Redesigning an antibody Fv against a prolyl aminopeptidase

The target is an Actinomycetes prolyl aminopeptidase, possibly a single domain of it: MQTDSGWVDVPHARIYWEATGNPDGFPVLYLHGGPGSSLGQGGYRKRHDPRRFLTVGLDQRGCGRSTPAAYEDLDHLHDNTTQTLVQDIEAVRKHLGIEQCIVTGAS

The starting antibody Fv is: VH: EVQLQQSGTVLARPGTSVKMSCKASGYTYTNLRIHWVKQRPGQGLEWIGSILLNNGRANYKQKFKGKAKLTAVTSASTAYMEVNSLTNEDSAVYYCTRLNPLKLKAYWGQGTLVTVSA VL: DIQMTQTTSSLSASLGDRVTIGCRASQDIDDWLNWYQQKPDGAVRLLIYYADELGSGVPSRFSGSGSGTHFSLTISNLEQEDIGTYFCHQFYTYPYTFGSGTKLEIK

This is the structural model for those sequences.
Amino acid sequence: MQTDSGWVDVPHARIYWEATGNPDGFPVLYLHGGPGSSLGQGGYRKRHDPRRFLTVGLDQRGCGRSTPAAYEDLDHLHDNTTQTLVQDIEAVRKHLGIEQCIVTGAS
Amino acid sequence: EVQLQQSGTVLARPGTSVKMSCKASGYTYTNLRIHWVKQRPGQGLEWIGSILLNNGRANYKQKFKGKAKLTAVTSASTAYMEVNSLTNEDSAVYYCTRLNPLKLKAYWGQGTLVTVSA
Amino acid sequence: DIQMTQTTSSLSASLGDRVTIGCRASQDIDDWLNWYQQKPDGAVRLLIYYADELGSGVPSRFSGSGSGTHFSLTISNLEQEDIGTYFCHQFYTYPYTFGSGTKLEIK
């Protein structure tokens, strides 16, 4: 099962991403739940067939392996908005060369 | 149907560089991933790395970092590989190909023969 | 790195024969294995993907099996055009690796 990972620089943060499955599969972008959550141990990868899909996860601002953690940069806590999340998602999408994808989330 | 057309045979001297091309045709999107594979005479296949045509992002086998450089010109649907500091060990056929099957066909280029001799 | 082992380097058989070519992975790769045919002129094509799925335009006399670490390619009813070298390829993780090949000749 193909796995790749890295970071994308955005205003005031570095956003961690990871991609698992067929690199040529249809992209699925997974968003973990709200503040205090993360991609964890990767259980989200089981939701889609890795033969047909490339499943991409990111740690949202202040979460998981994205830097800074929320407690490390209190001056930018207001950056954790829906609009900023969309911009971060777009940065990761563009970095990975993804033109179309399915966006899914934690329930 | 995707087809991969590679550049022609190269005769090169040790210590020089060679740049070869792989042009993709027969597709309508720019997110094609191209892999490069080396085959020395009478030997097996060795993966060098891959490149995504639409943004030039590359991955390399560790031994080829610094030895091979992958680039892409998205508007021309063309991937390039440059192999530097040539030695006899670099004499091989180099293929471009798709190695991650999603569709029923995965095409290989016809190969580029590189011969390094004094 | 995952080593792929094809212990049989060459094989001679008659038209109409059934032959089986083996491939071993040094670790569990699930079913992330392809089989390729290289013709004597150097042309390479995909025969089998994901261990047992038949490639486009590939005759049904080719079949693959296996999962984990043990894989095989079977060619039923050998024909003259089956002359060539057969490689297994793991695409479970980078660096991708190939078996050393099994050369098939027809008497």

The site is mostly loops: the target's first residues, the stretch from Gly21 to Pro27 with its acidic Asp24, a basic patch at Arg51 and Arg52, and a helix end leading into a loop, from Lys94 to Gln100. Antibody residues carry a VH or VL label and are numbered sequentially along each chain; unlabelled residues are the target's. Every structure and effect on binding described here comes from computation rather than experiment. Each variant is compared with the parent sequence, the best design so far.

1. Does the VH L102N/VL D31Q variant outperform the parent sequence? Result: No, it is predicted to do far worse. In the parent, VH Leu102 in CDR-H3 rests against Asp24 and Gly25, while VL Asp31 in CDR-L1 forms a salt bridge with Arg51. The variant cannot be placed reliably on the target. Losing the hydrophobic side chain, the negative charge or both could be responsible.

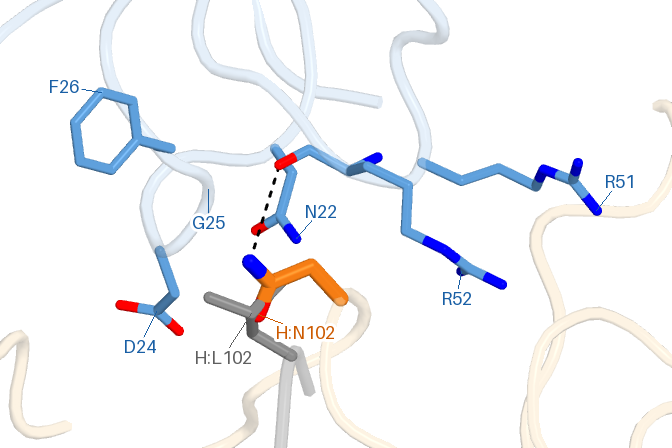
VH L102N near target Asp24, Gly25 and Phe26, with the old side chain gray, the new one orange and the target's residues blue. Only one of the repeated predictions is pictured each time, with dashes for its possible hydrogen bonds; a bond that most other predictions lack is treated as absent in the text.

2. Does VH R33K/VL W32H strengthen binding? Result: No, predicted binding gets much weaker. VH Arg33 in CDR-H1 touches Pro23 and pairs with Asp24, and VL Trp32 in CDR-L1 lies across Met1, Gly21, Asn22 and Pro50. Lysine keeps the charge without arginine's flat, hydrogen-bonding tip, and histidine covers less surface than tryptophan. Either could matter, but there is no trustworthy model of the new complex to inspect.

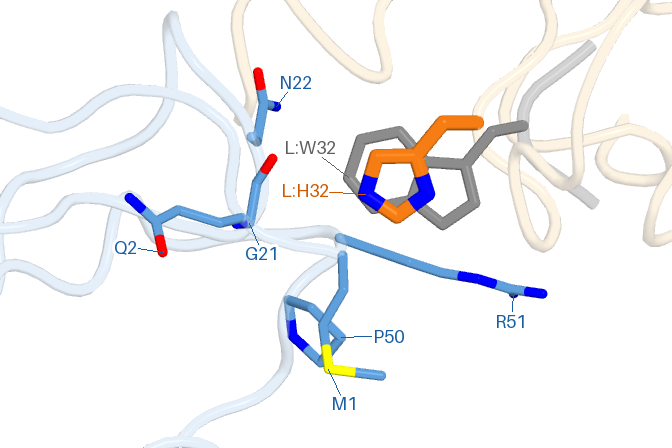
VL W32H beside target Met1, Gly21, Asn22 and Pro50.

3. Is VH R33K/VL Y94S bad news for binding? Result: Yes, the prediction is worse. The same lysine now comes with a serine in CDR-L3, removing the VL Tyr94 ring that leans on Gln2. Again the binding geometry is uncertain. Both lysine variants fall behind, which casts suspicion on that edit, though neither tests it alone.

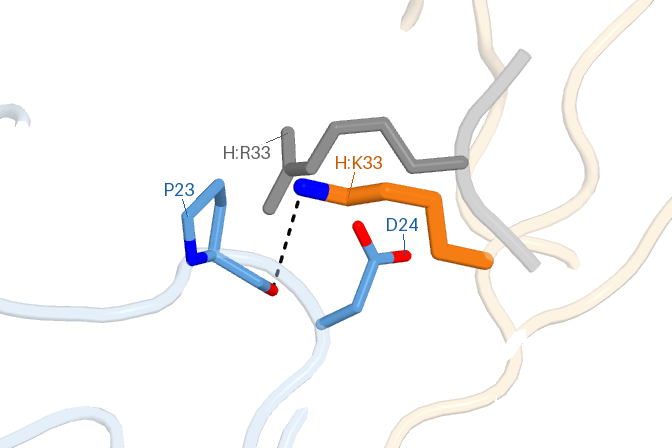
VH R33K next to target Pro23 and Asp24.

4. Is VH T28K a neutral change as far as binding goes? Result: No, it is predicted to be beneficial. Neither threonine nor lysine at this CDR-H1 position makes a lasting contact with the target, so the contacts do not explain the gain. The edit joins the parent sequence.

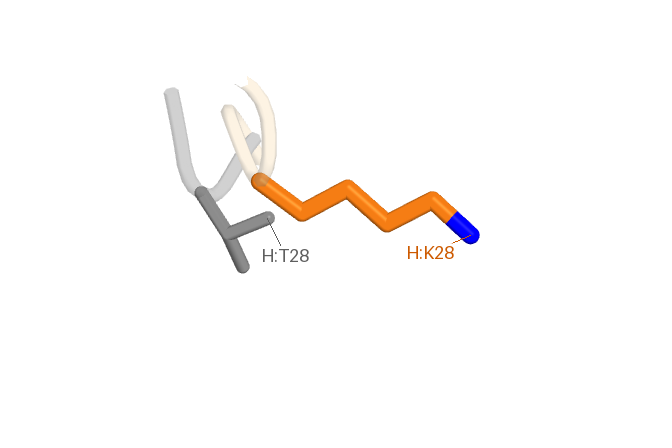
VH T28K, with no target residue close enough to draw.

5. Does the VH N100D variant outperform the parent sequence? Result: Yes, it is predicted to bind better. VH Asn100 in CDR-H3 sits against Pro23 and Asp24, whereas the aspartate has no stable target contact. Around it, Asp24 loses its salt bridge to VH Arg33 but gains a hydrogen bond from VH His35 and contact with VH Leu99. Further off, VH Asn55 settles against Gly97, VH Asn54 loses its hydrogen bond to the Gly97 backbone, and VH Arg57 leaves Trp17. The benefit may come from this rearrangement, perhaps prompted by repulsion between the new carboxylate and Asp24. The edit is carried forward.

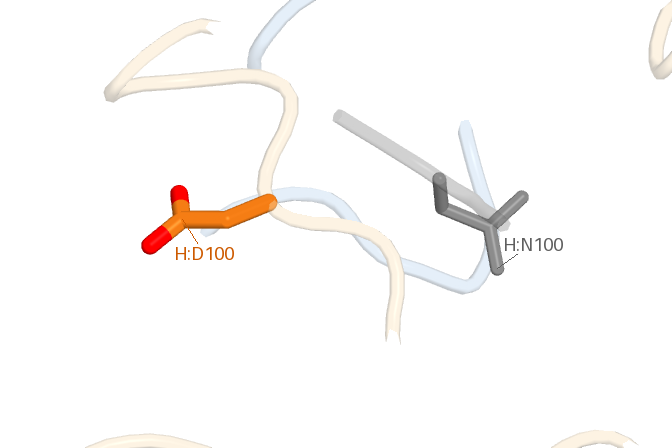
VH N100D, with the old binder laid onto the new pose and no target residue near enough to draw.

6. Does VH L104E/VL Y50N strengthen binding? Result: No, computed binding stays about the same. VH Leu104 in CDR-H3 only grazes Arg52, while glutamate forms a salt bridge with it. In CDR-L2, asparagine still touches Arg51 but lacks the hydrogen bonds of VL Tyr50 to Asn22 and the Arg51 backbone. Elsewhere, VL Trp32 picks up Gly21, VH Arg33 loses its hydrogen bond to the Pro23 backbone, and VH Leu102 leaves Arg52. Gains and losses may cancel, and neither edit is kept.

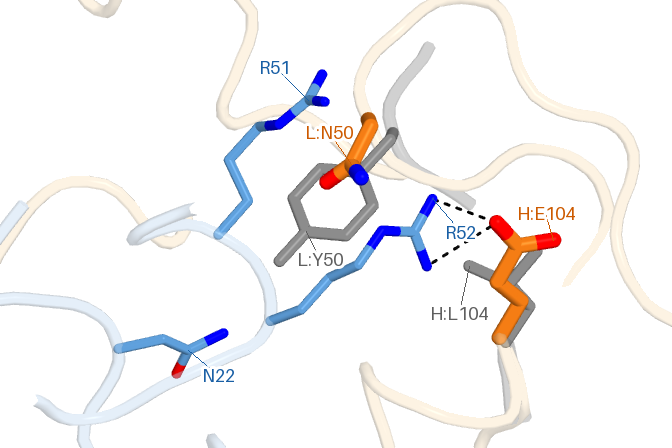
VH L104E and VL Y50N around target Asn22, Arg51 and Arg52.

7. Is VH T30Y/P101N bad news for binding? Result: Yes, binding is expected to weaken. VH Thr30 in CDR-H1 only brushes Phe26, Pro27 and Glu99, and tyrosine makes fuller contact, with Phe26 and Gln100. In CDR-H3, VH Pro101 nestles against Asp24, Gly25 and Arg52, which asparagine trades for a hydrogen bond to the Arg51 backbone. VH Leu99 also leaves Asp24, VH Leu102 leaves Arg52, and VH Arg33 loses its bond to Pro23. Proline's rigidity may organize this loop, although the tyrosine could share the blame.

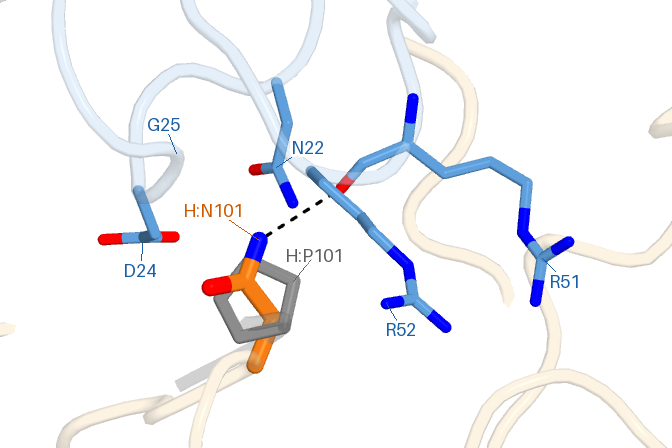
VH P101N among target Asp24, Gly25, Arg51 and Arg52.

8. Is VH R33L/P101Y a neutral change? Result: No, it is predicted to be highly detrimental. Leucine touches Pro23 but cannot donate arginine's hydrogen bond to its backbone. Tyrosine keeps proline's contact with Arg52 and gives up Asp24 and Gly25. Arg52 in turn loses VH Leu102 and its salt bridge with VL Glu53, while the VL Tyr94 backbone gains a hydrogen bond to Gln2. A bulky ring may fit poorly where proline sits, but the effects of the two edits cannot be separated.

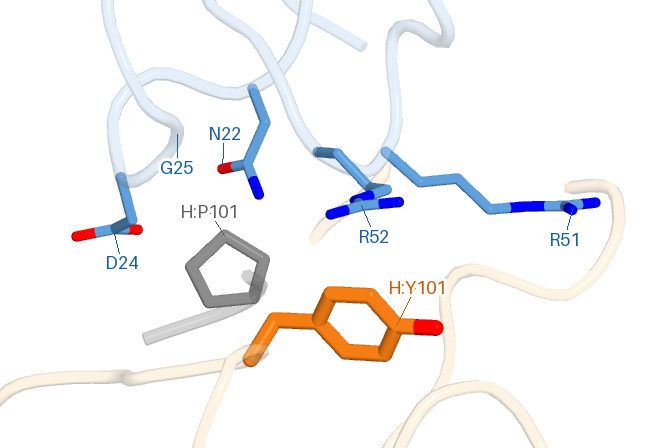
VH P101Y near target Asp24, Gly25 and Arg52.

9. Does the VH L52N/L53I variant outperform the parent sequence? Result: Yes, its predicted binding is stronger. VH Leu52 in CDR-H2 simply rests on Gly97, whereas asparagine hydrogen-bonds to the backbone of Leu96 and Gly97. Further backbone bonds appear, from VH Asn31 to Gln100 and from VH Asn55 to Leu96. A small amide plausibly suits the exposed peptide groups at this helix end. VH position 53 has no persistent target contact before or after, though isoleucine could help indirectly. Both edits enter the parent sequence.

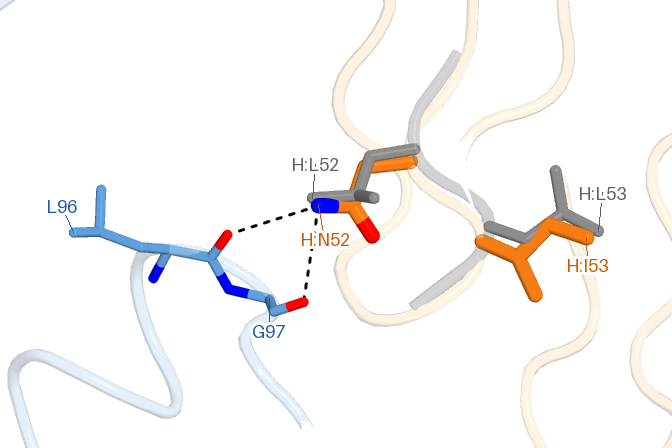
VH L52N/L53I beside target Leu96 and Gly97.

10. Does VH N55T strengthen binding? Result: No, modelled binding gets weaker. VH Asn55 in CDR-H2 hydrogen-bonds to the backbone of His95 and Leu96 and lies against Gly97. The shorter, branched threonine only touches Leu96, and VH Asn52 loses its bond to Gly97. A new hydrogen bond from VH Arg57 to the His95 backbone apparently does not compensate.

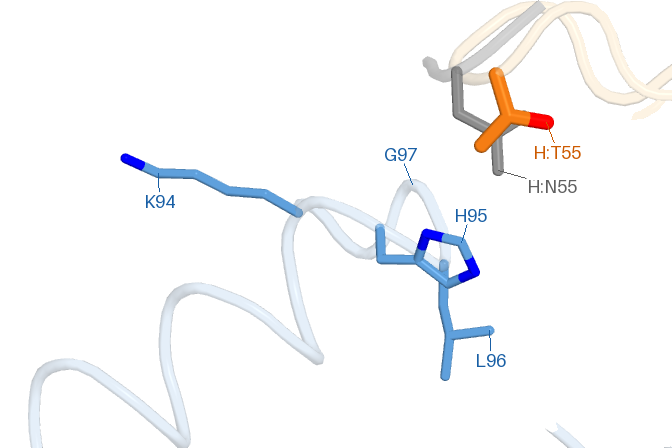
VH N55T facing target His95, Leu96 and Gly97.

11. Is VH N55D bad news for binding? Result: Yes, it is predicted to weaken binding. Aspartate stays against Gly97 and hydrogen-bonds to its backbone, but gives up the bonds to His95 and Leu96. VH Arg57 again reaches the His95 backbone. Aspartate has nearly asparagine's shape, so the likely problem is chemical: its charged carboxylate cannot donate hydrogen bonds to backbone carbonyls.

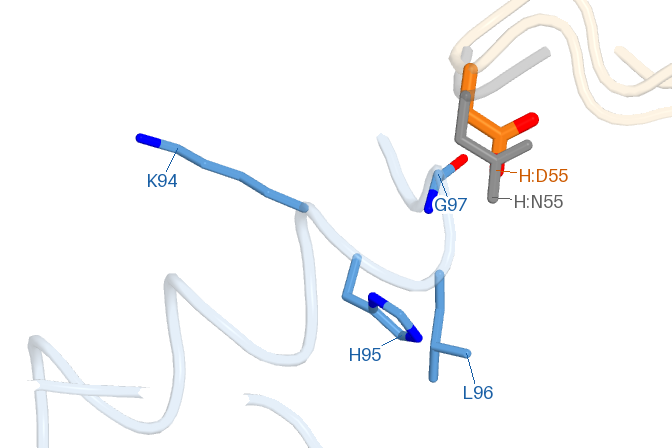
VH N55D alongside target His95, Leu96 and Gly97.

12. Is VH R57Q neutral as far as binding goes? Result: Yes, it is predicted to be neutral. VH Arg57 in CDR-H2 hydrogen-bonds to His95, which the shorter, uncharged glutamine hardly reaches. That bond seems to contribute little, and the parent sequence stays as it is.

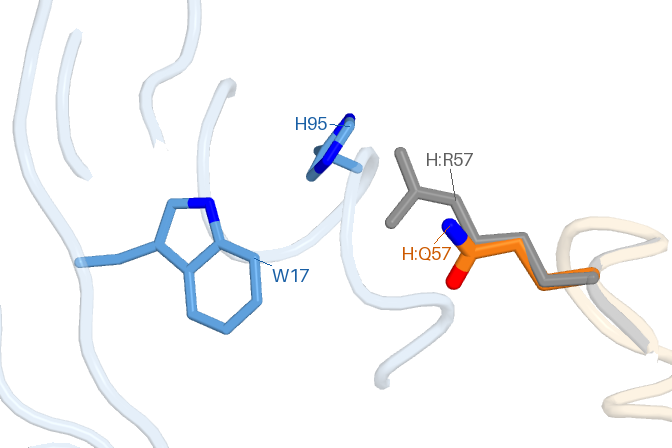
VH R57Q near target Trp17 and His95.

13. Does the VH N55Q variant outperform the parent sequence? Result: No, it is predicted to underperform. Glutamine keeps the amide and the His95 backbone bond, and touches Leu96 and Gly97, but loses the hydrogen bond to Leu96. VH Asn54 gains contact with Glu99, while backbone bonds disappear from VH Asn31 to Glu99 and Gln100 and from VH Asn52 to Gly97. The extra methylene may push this network out of register. Threonine, aspartate and glutamine all lack asparagine's bond to Leu96, suggesting that both length and chemistry matter.

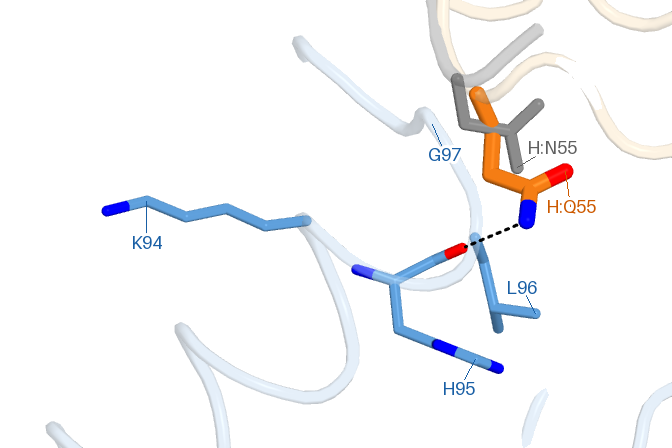
VH N55Q next to target His95, Leu96 and Gly97.

14. Does VH R57T strengthen binding? Result: No, expected binding stays about the same. Threonine drops arginine's hydrogen bond to His95 and makes no consistent target contact. Together with the glutamine variant, this suggests a tolerant position. The parent keeps its arginine.

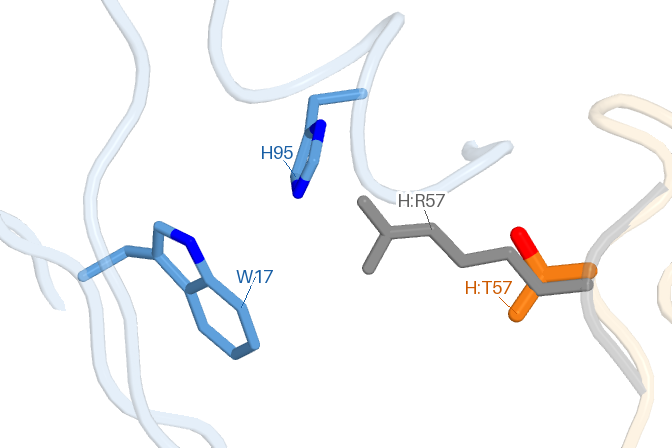
VH R57T with target Trp17 and His95.

15. Is VH L102M bad news for binding? Result: No, the prediction is neither better nor worse. In the current parent, VH Leu102 lies against Phe26, Arg52 and Phe53. Methionine reaches the same residues, although VH Pro101 slips off Gly25. This partly aromatic patch appears to accept either hydrophobic side chain, and leucine stays.

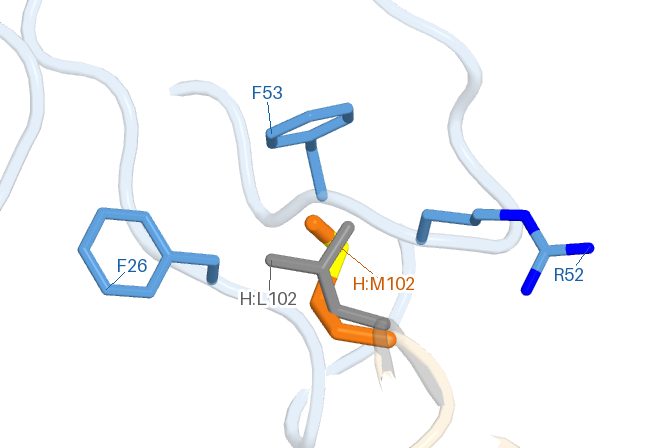
VH L102M against target Phe26, Arg52 and Phe53.

The best design carries VH T28K/L52N/L53I/N100D, with VL unchanged. It is predicted to bind far better than the start, and confidence in its modelled interface is moderate.

Its sequence is: VH: EVQLQQSGTVLARPGTSVKMSCKASGYKYTNLRIHWVKQRPGQGLEWIGSININNGRANYKQKFKGKAKLTAVTSASTAYMEVNSLTNEDSAVYYCTRLDPLKLKAYWGQGTLVTVSA VL: DIQMTQTTSSLSASLGDRVTIGCRASQDIDDWLNWYQQKPDGAVRLLIYYADELGSGVPSRFSGSGSGTHFSLTISNLEQEDIGTYFCHQFYTYPYTFGSGTKLEIK

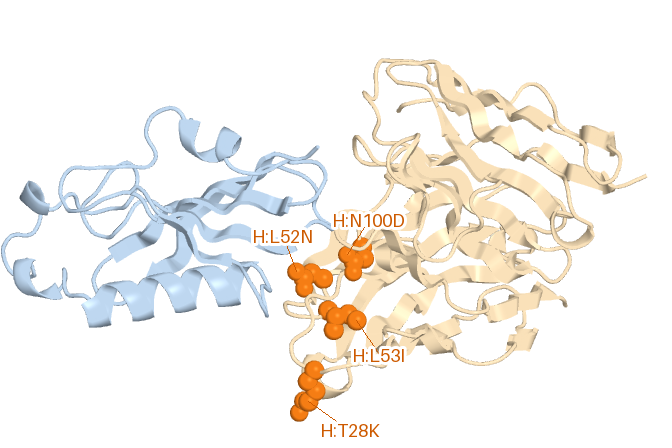
The whole final complex, with the target pale blue, the binder pale orange and the side chains that differ from the start as orange spheres.

So what does this target want from a binder? Along the backbone from His95 to Gln100, the predictions favor short amides. The clearest case is VH Asn55, with VH Asn52 and VH Asn31 joining the same modelled network. They also favor VH Asp100, which leaves Asp24 to VH His35 and VH Leu99, and VH Lys28, for reasons the contacts do not reveal. VH position 102 does equally well with leucine or methionine against Phe26 and Phe53, and VH position 57 accepts arginine, glutamine or threonine.

In the modelled light chain, acidic VL Asp31 and VL Glu53 meet the basic patch, while aromatic VL Trp32, VL Tyr50, VL Tyr92 and VL Tyr94 cover the target's first residues and nearby loops. The predictions argue against threonine, aspartate or glutamine at VH position 55. On the weaker evidence of paired edits, they also favor avoiding asparagine at VH position 102 and keeping VH Arg33, VH Pro101, VL Asp31, VL Trp32 and VL Tyr94.